The starting design is a 69-residue minibinder, modelled against a Bet v I/Major latex protein domain-containing protein from Amborella trichopoda. It lays a strand alongside the target's first strand and rests its third helix and tail against a long target loop.

Target sequence: MEGLVWDELQVKISADALWDVYGTGKLGNLIPKLIPNIINAIHFLEGDGAEGTVIHICFAPGTPGPSSYKERFVKIDNEARVKEALAIEGLKEFGFKKYLVRLEIQEKPGGISVIKSSIQYEIDEEHAWTPPPITIMPFKLIAEKVANYLSESH

Starting binder: MSEEEREKLFKIIREALLNSLESLAENGIGFEFTYDGKTYNREESREVIENADDIDDLKPFVKVLLAIP

In silico complex, binder last:
Amino acid sequence: MEGLVWDELQVKISADALWDVYGTGKLGNLIPKLIPNIINAIHFLEGDGAEGTVIHICFAPGTPGPSSYKERFVKIDNEARVKEALAIEGLKEFGFKKYLVRLEIQEKPGGISVIKSSIQYEIDEEHAWTPPPITIMPFKLIAEKVANYLSESH
Amino acid sequence: MSEEEREKLFKIIREALLNSLESLAENGIGFEFTYDGKTYNREESREVIENADDIDDLKPFVKVLLAIP
């Protein structure tokens, strides 16, 4: 079973300001401060936010699903403002054959930007009645919090 | 599991799936998935779930729709 889930948020923040956060290690440093009740910690195991970086994402206690997992930043395209993070450890036990986070900043007319968050996944069909935690809502909340953070900083 | 227990579980799951579809739409969350060579969006998923006769017809939707918050 293969799938895609996505969210888009329009904001009155410049694409460059958003990409300075999303396209670097700043996002990983901000997330535990913005949503500590969902993501308790993010550790940079390899690199500092550039392509090839490995992070360890630790969920808050009591969160359904995995307690933590690891991602590799497999794509950072500064011209297209696209970042892709591939799950490399911790989600296979929950039925994921593939879990690819894609984050994109799109510039629109009128000083508008769009924060596009998506998960492309493949699920092991042998896990019929154990739904894997496919959680787009943390990415939606992160986008809202980042936009608010940047708005207040200006 | 008895047939009575199976029927109760089917009705609970179907209602949960329909509620999940409604919640996703209300939150502006998009999705699609492919199961057994067929691709499903929101409306195609609703039609199958509403017309399901057995809990096994709901199986692919449980994996997708109840996992999406």

Binder G30, E32 and T34 make backbone hydrogen bonds with target W6, L4 and E2, respectively. The binder's third helix touches target M1 and the loop around W129, and its tail reaches target I134 and T135.

All structures and outcomes here are computed rather than measured, with each effect coming from a comparison of predicted interfaces. Every candidate makes a swap in the template, the best binder so far.

What does I55L do in the binder's third helix, where isoleucine rests against target W129? The candidate ranks lower than the starting design. Leucine finds no steady partner, and contacts shift elsewhere, with binder F31 leaving target V5. Both side chains are hydrophobic and equal in size, so the position of the branch may matter.

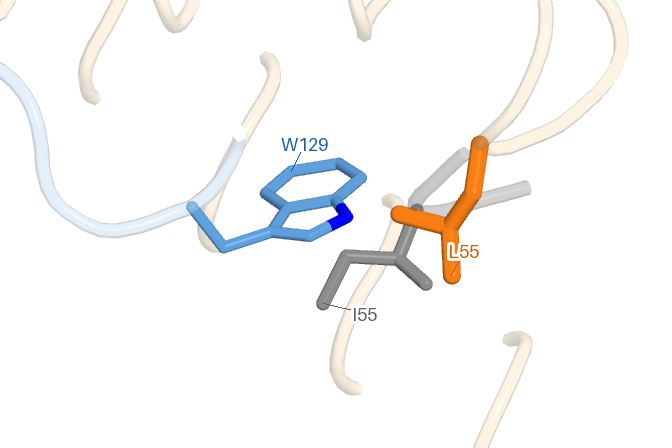
I55L beside target W129, with the old side chain in gray, the new one in orange and target residues in blue. In every panel, a dashed line is a polar contact in that particular model; a bond that most other predictions lack is treated as absent in the text.

How does the same exchange fare in the tail, where I68L replaces a side chain touching target V5 and I134? The ranking is about level, and the template stays. Leucine keeps V5 and lets go of I134, suggesting some latitude in the shape of this hydrophobic residue.

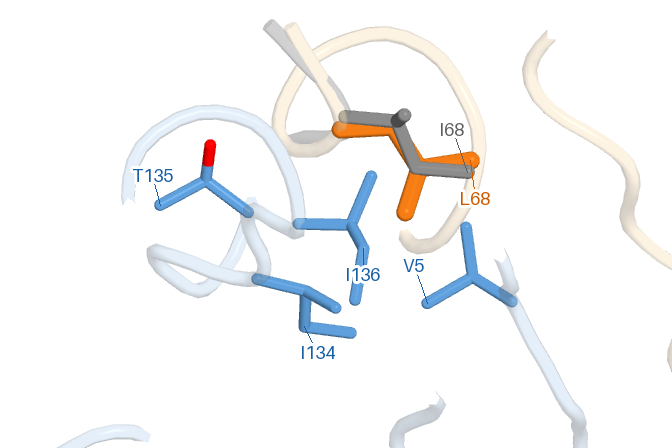
I68L with target V5, I134, T135 and I136.

What happens with P69Q, at the binder's terminal residue, where proline leans on target T135? This swap is predicted to improve binding greatly, and the candidate becomes the template. Glutamine lies against target P133, and its backbone hydrogen-bonds with that of target I134, I136 and M137. Proline has no backbone NH and restricts the chain's angles, so replacing it probably lets the tail settle against the target's main chain. The benefit comes despite lost contacts elsewhere, including binder I55 with target W129.

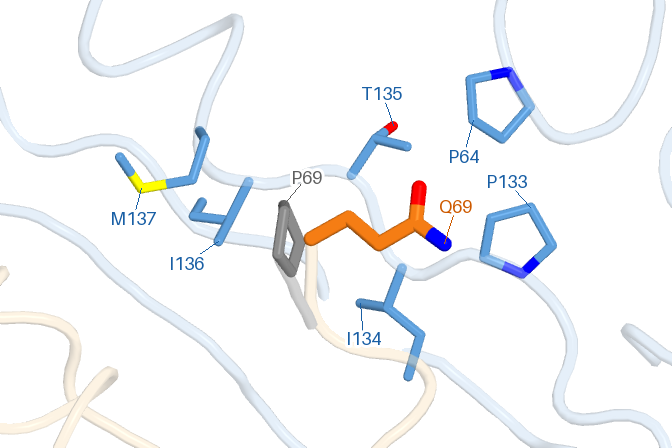
P69Q with target P64 and P133 through M137.

How does N27R affect the binder's first helix, where asparagine now touches target M137? It scores below the template. Arginine only grazes target D7, M137 and K140, and binder I29 loses target D7. A long, positive side chain may sit poorly near that lysine.

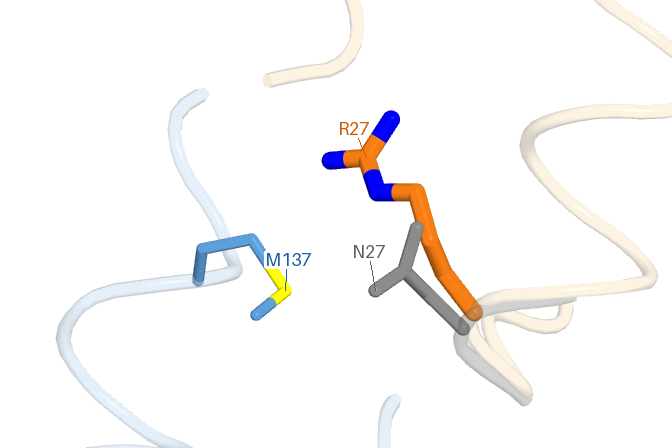
N27R beside target M137.

What comes of A67Y at the end of the third helix, where alanine touches target P131 and I134 and shares a backbone hydrogen bond with I134? Predicted binding is impaired. Tyrosine keeps the bond and the P131 contact but no longer packs against I134. Its ring may be too bulky so near the target loop.

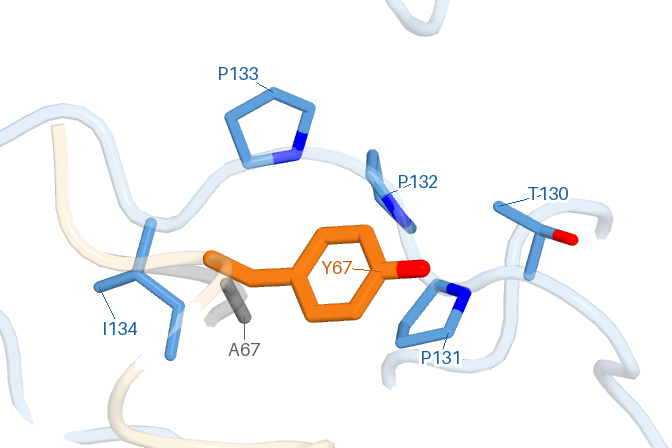
A67Y with the target loop from T130 to I134.

And N27T, another replacement for the asparagine against target M137? The candidate scores about even with the template and is not kept. Threonine gives up M137, while a backbone hydrogen bond to target K140 appears. A small, neutral polar residue seems adequate here.

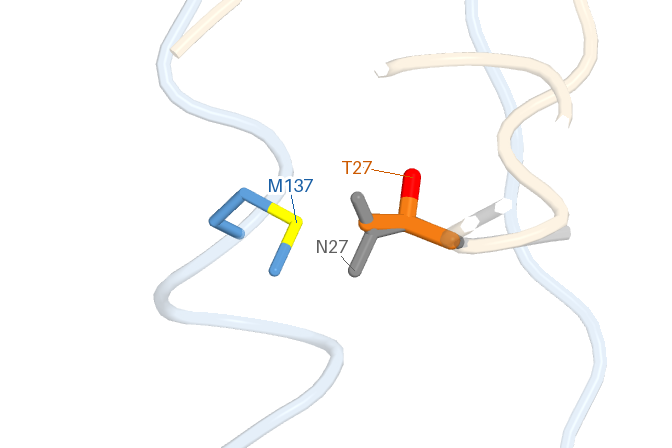
N27T beside target M137.

What does K63T change in the third helix, where lysine lies on target M1 and hydrogen-bonds to the backbone of target E125? The ranking hardly moves, so lysine stays. Threonine touches target M1, I123, A128 and P131 and bonds to the backbone of A128. The new contacts may simply offset what the longer side chain supplied.

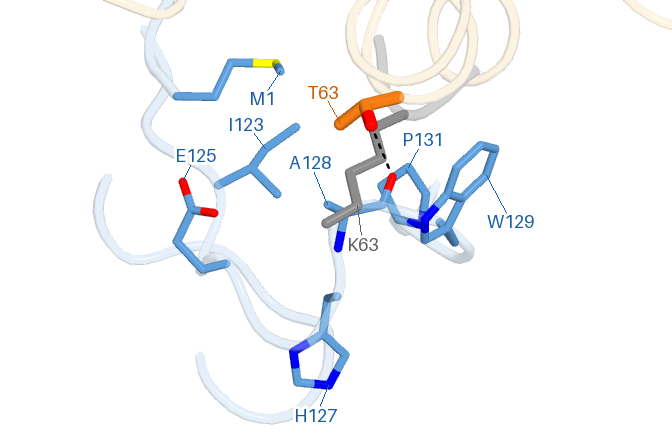
K63T with target M1, I123, E125, H127, A128, W129 and P131.

How does the binder's strand respond to F31K, which replaces the phenylalanine resting on target V5? The candidate ranks far lower. The prediction cannot place the binder with confidence, so no new contacts can be trusted. A charged, flexible chain is probably a poor substitute for a hydrophobic ring beside valine.

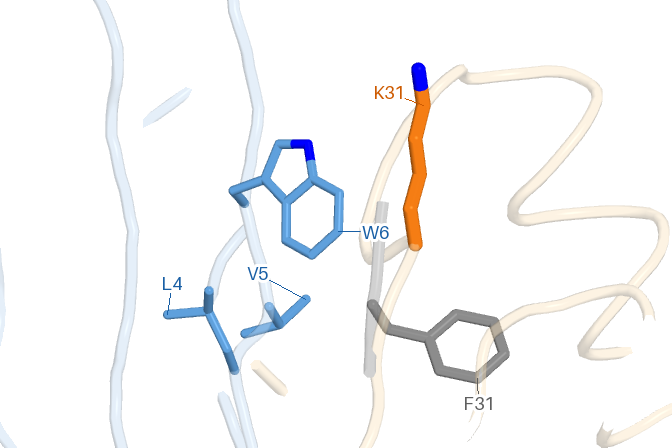
F31K laid onto the template's pose, with target L4, V5 and W6.

What about F31Y, which adds a hydroxyl to that ring on target V5? It scores far below the template. Tyrosine still touches V5, but in the tail binder I68 loses target I134 and binder Q69 loses target P133. The site may lack room or a hydrogen-bonding partner for the hydroxyl, with the disturbance spreading to the tail.

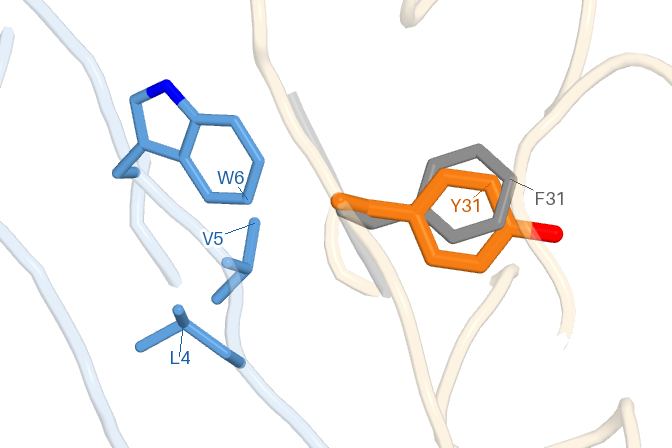
F31Y with target L4, V5 and W6.

Where does F31H land, with a smaller, more polar ring replacing the one on target V5? It ranks lower, though the drop is milder than with lysine or tyrosine. Histidine only brushes target L4, V5 and W6, and binder Q69 leaves target P133. The position appears to need a nonpolar ring as well as a good fit.

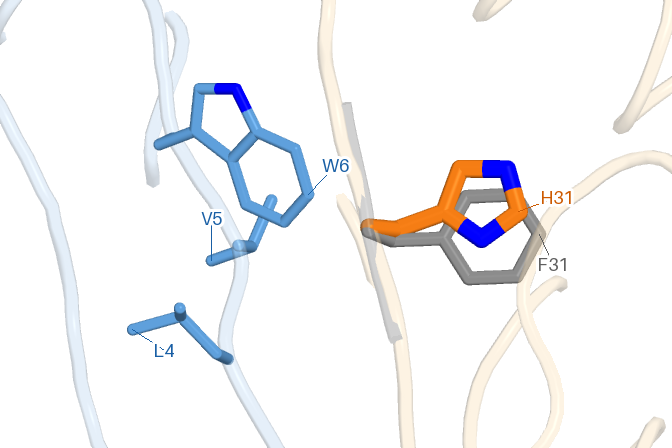
F31H with target L4, V5 and W6.

What follows from A67T, which puts a branched side chain in place of the alanine against target P131 and I134? The swap is predicted to impair binding. The backbone bond to I134 survives, but both packing contacts go. As with tyrosine, added bulk may be hard to accommodate.

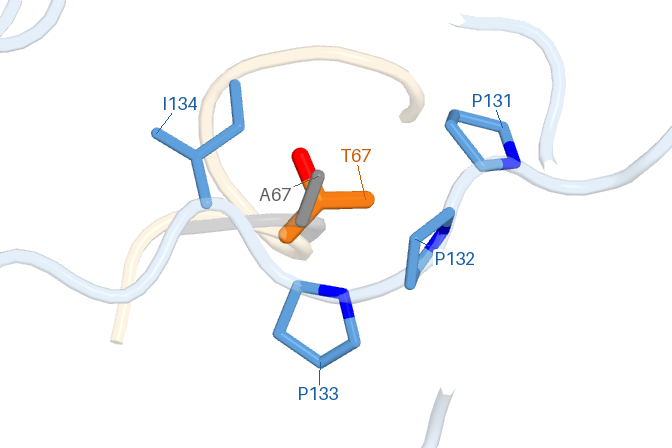
A67T with target P131, P132, P133 and I134.

How does G30E play out in the binder's strand, where glycine pairs with the backbone of target W6? The candidate falls far below the template in rank. Glutamate keeps the pairing and adds contact with W6, but binder I29 loses target D7 and binder Q69 loses target P133. A side chain here may crowd the tryptophan and displace neighbouring parts of the binder.

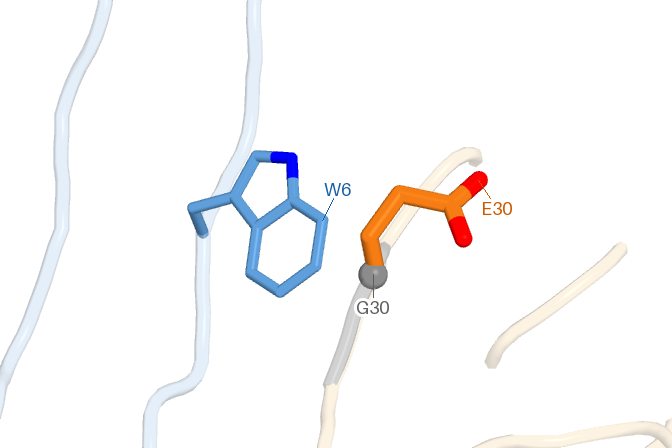
G30E beside target W6.

What is the effect of A67P, given that alanine touches target P131 and I134 and bonds to the backbone of I134? It scores below the template. Proline touches target P133 instead, and the bond disappears. Binder I55 regains target W129, but binder I68 and Q69 lose their packing on target I134 and P133. Proline's rigid ring probably redirects the tail.

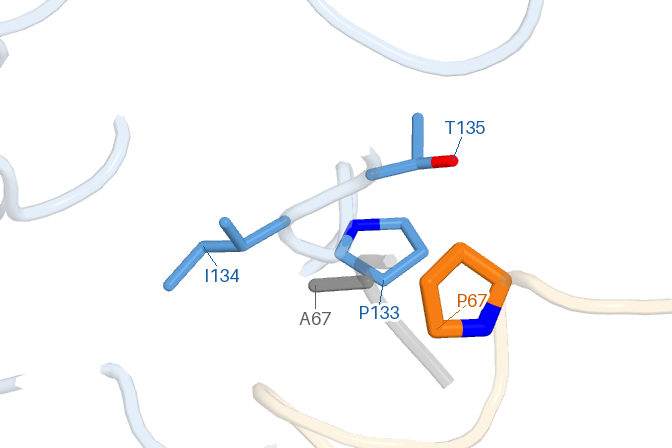
A67P with target P133, I134 and T135, the old binder laid onto the new pose.

How does G30T compare, with a short, neutral side chain replacing the glycine paired with target W6? It ranks far lower than the template. Threonine keeps the backbone bond and touches W6, and binder I13 and I55 reach target W129. However, binder N27 loses target M137, and binder I29 loses target D7 and I136. Since glutamate and threonine both fare badly, the difficulty is probably having a side chain here, more than its charge.

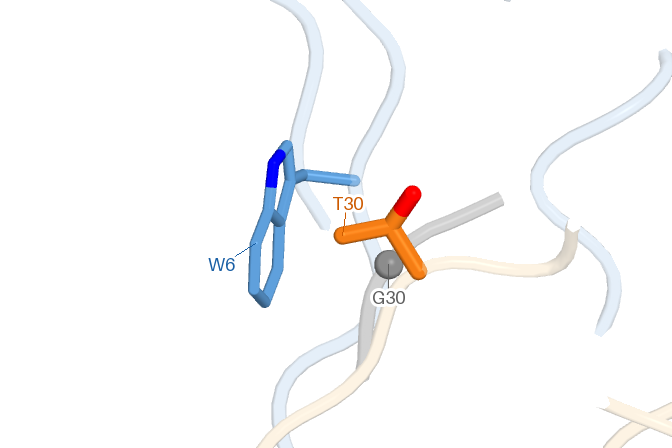
G30T beside target W6.

What does V62M bring to the third helix, where valine packs against target W129? Predicted binding is essentially unchanged, and valine is retained. Methionine meets the same tryptophan, which suggests that either hydrophobic shape will serve.

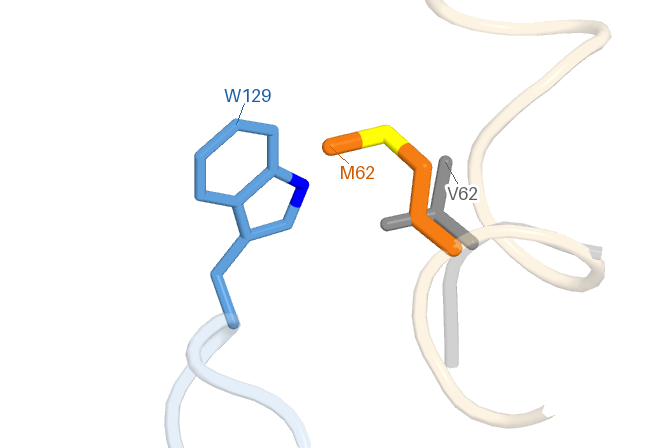
V62M beside target W129.

What results from F31D, which trades the ring on target V5 for a short acid? The swap is predicted to impair binding severely. As with lysine, no dependable placement of the binder emerges. Charge of either sign seems unsuited to this hydrophobic spot, and aspartate also tends to destabilize strands.

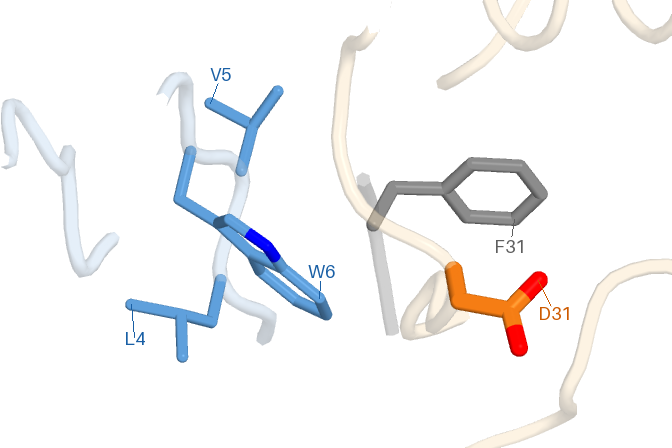
F31D laid onto the template's pose, with target L4, V5 and W6.

How does A67G do, removing the methyl group that touches target P131 and I134? The candidate scores above the template and replaces it. Glycine loses both packing contacts but keeps the backbone bond to I134. Binder L66 now reaches target P131, and binder Q69 both touches and hydrogen-bonds to target T135. Glycine's small size and flexibility probably let its neighbours fit the loop, consistent with the lower ranks of tyrosine, threonine and proline.

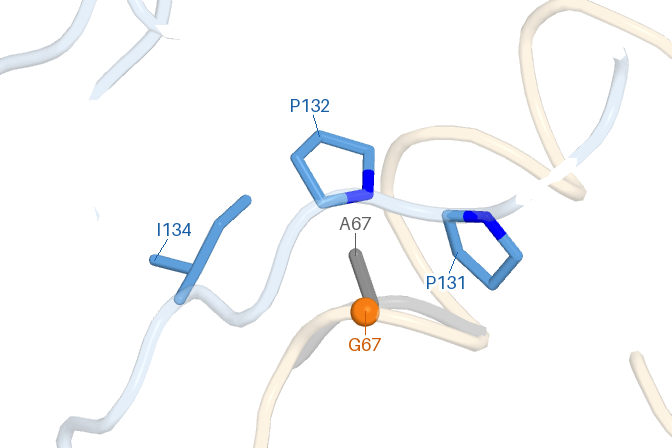
A67G with target P131, P132 and I134.

The best design overall carries P69Q+A67G. It ranks far higher than the start, and its interface is predicted with confidence.

Final binder: MSEEEREKLFKIIREALLNSLESLAENGIGFEFTYDGKTYNREESREVIENADDIDDLKPFVKVLLGIQ

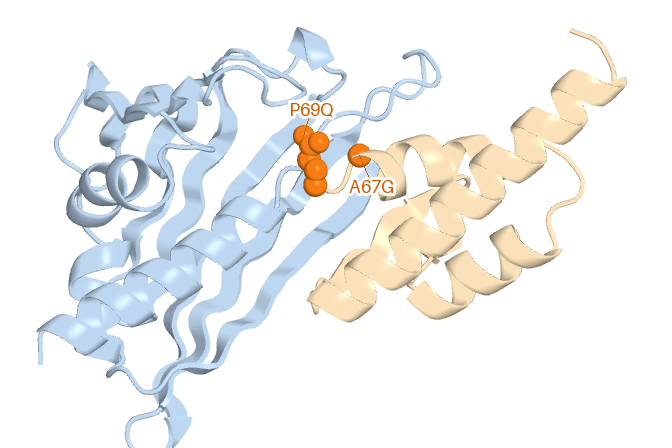
The final complex, with the target in pale blue, the binder in pale orange and the changed side chains as orange spheres.

For this target, the predictions favor a binder that engages exposed backbone in two places. Along the target's first strand, binder positions 30, 32 and 34 supply the pairing. Keep glycine at 30 beside target W6 and phenylalanine at 31 on target V5, avoiding side chains at the former and polar or charged groups at the latter.

Along target P131 to M137, the predictions favor a flexible binder tail: glycine at 67, isoleucine or leucine at 68, and glutamine at 69, where the bonding is mostly through the backbone. Avoid bulk at 67 and proline at either 67 or 69.

Around these anchors, binder I29 covers target I136 and M137, and valine or methionine at 62 suits target W129. Position 63 accepts lysine or threonine, and 27 accepts asparagine or threonine, while arginine at 27 and leucine at 55 rank lower. Extra contacts alone do not ensure better predicted binding, especially when they disturb the fit nearby.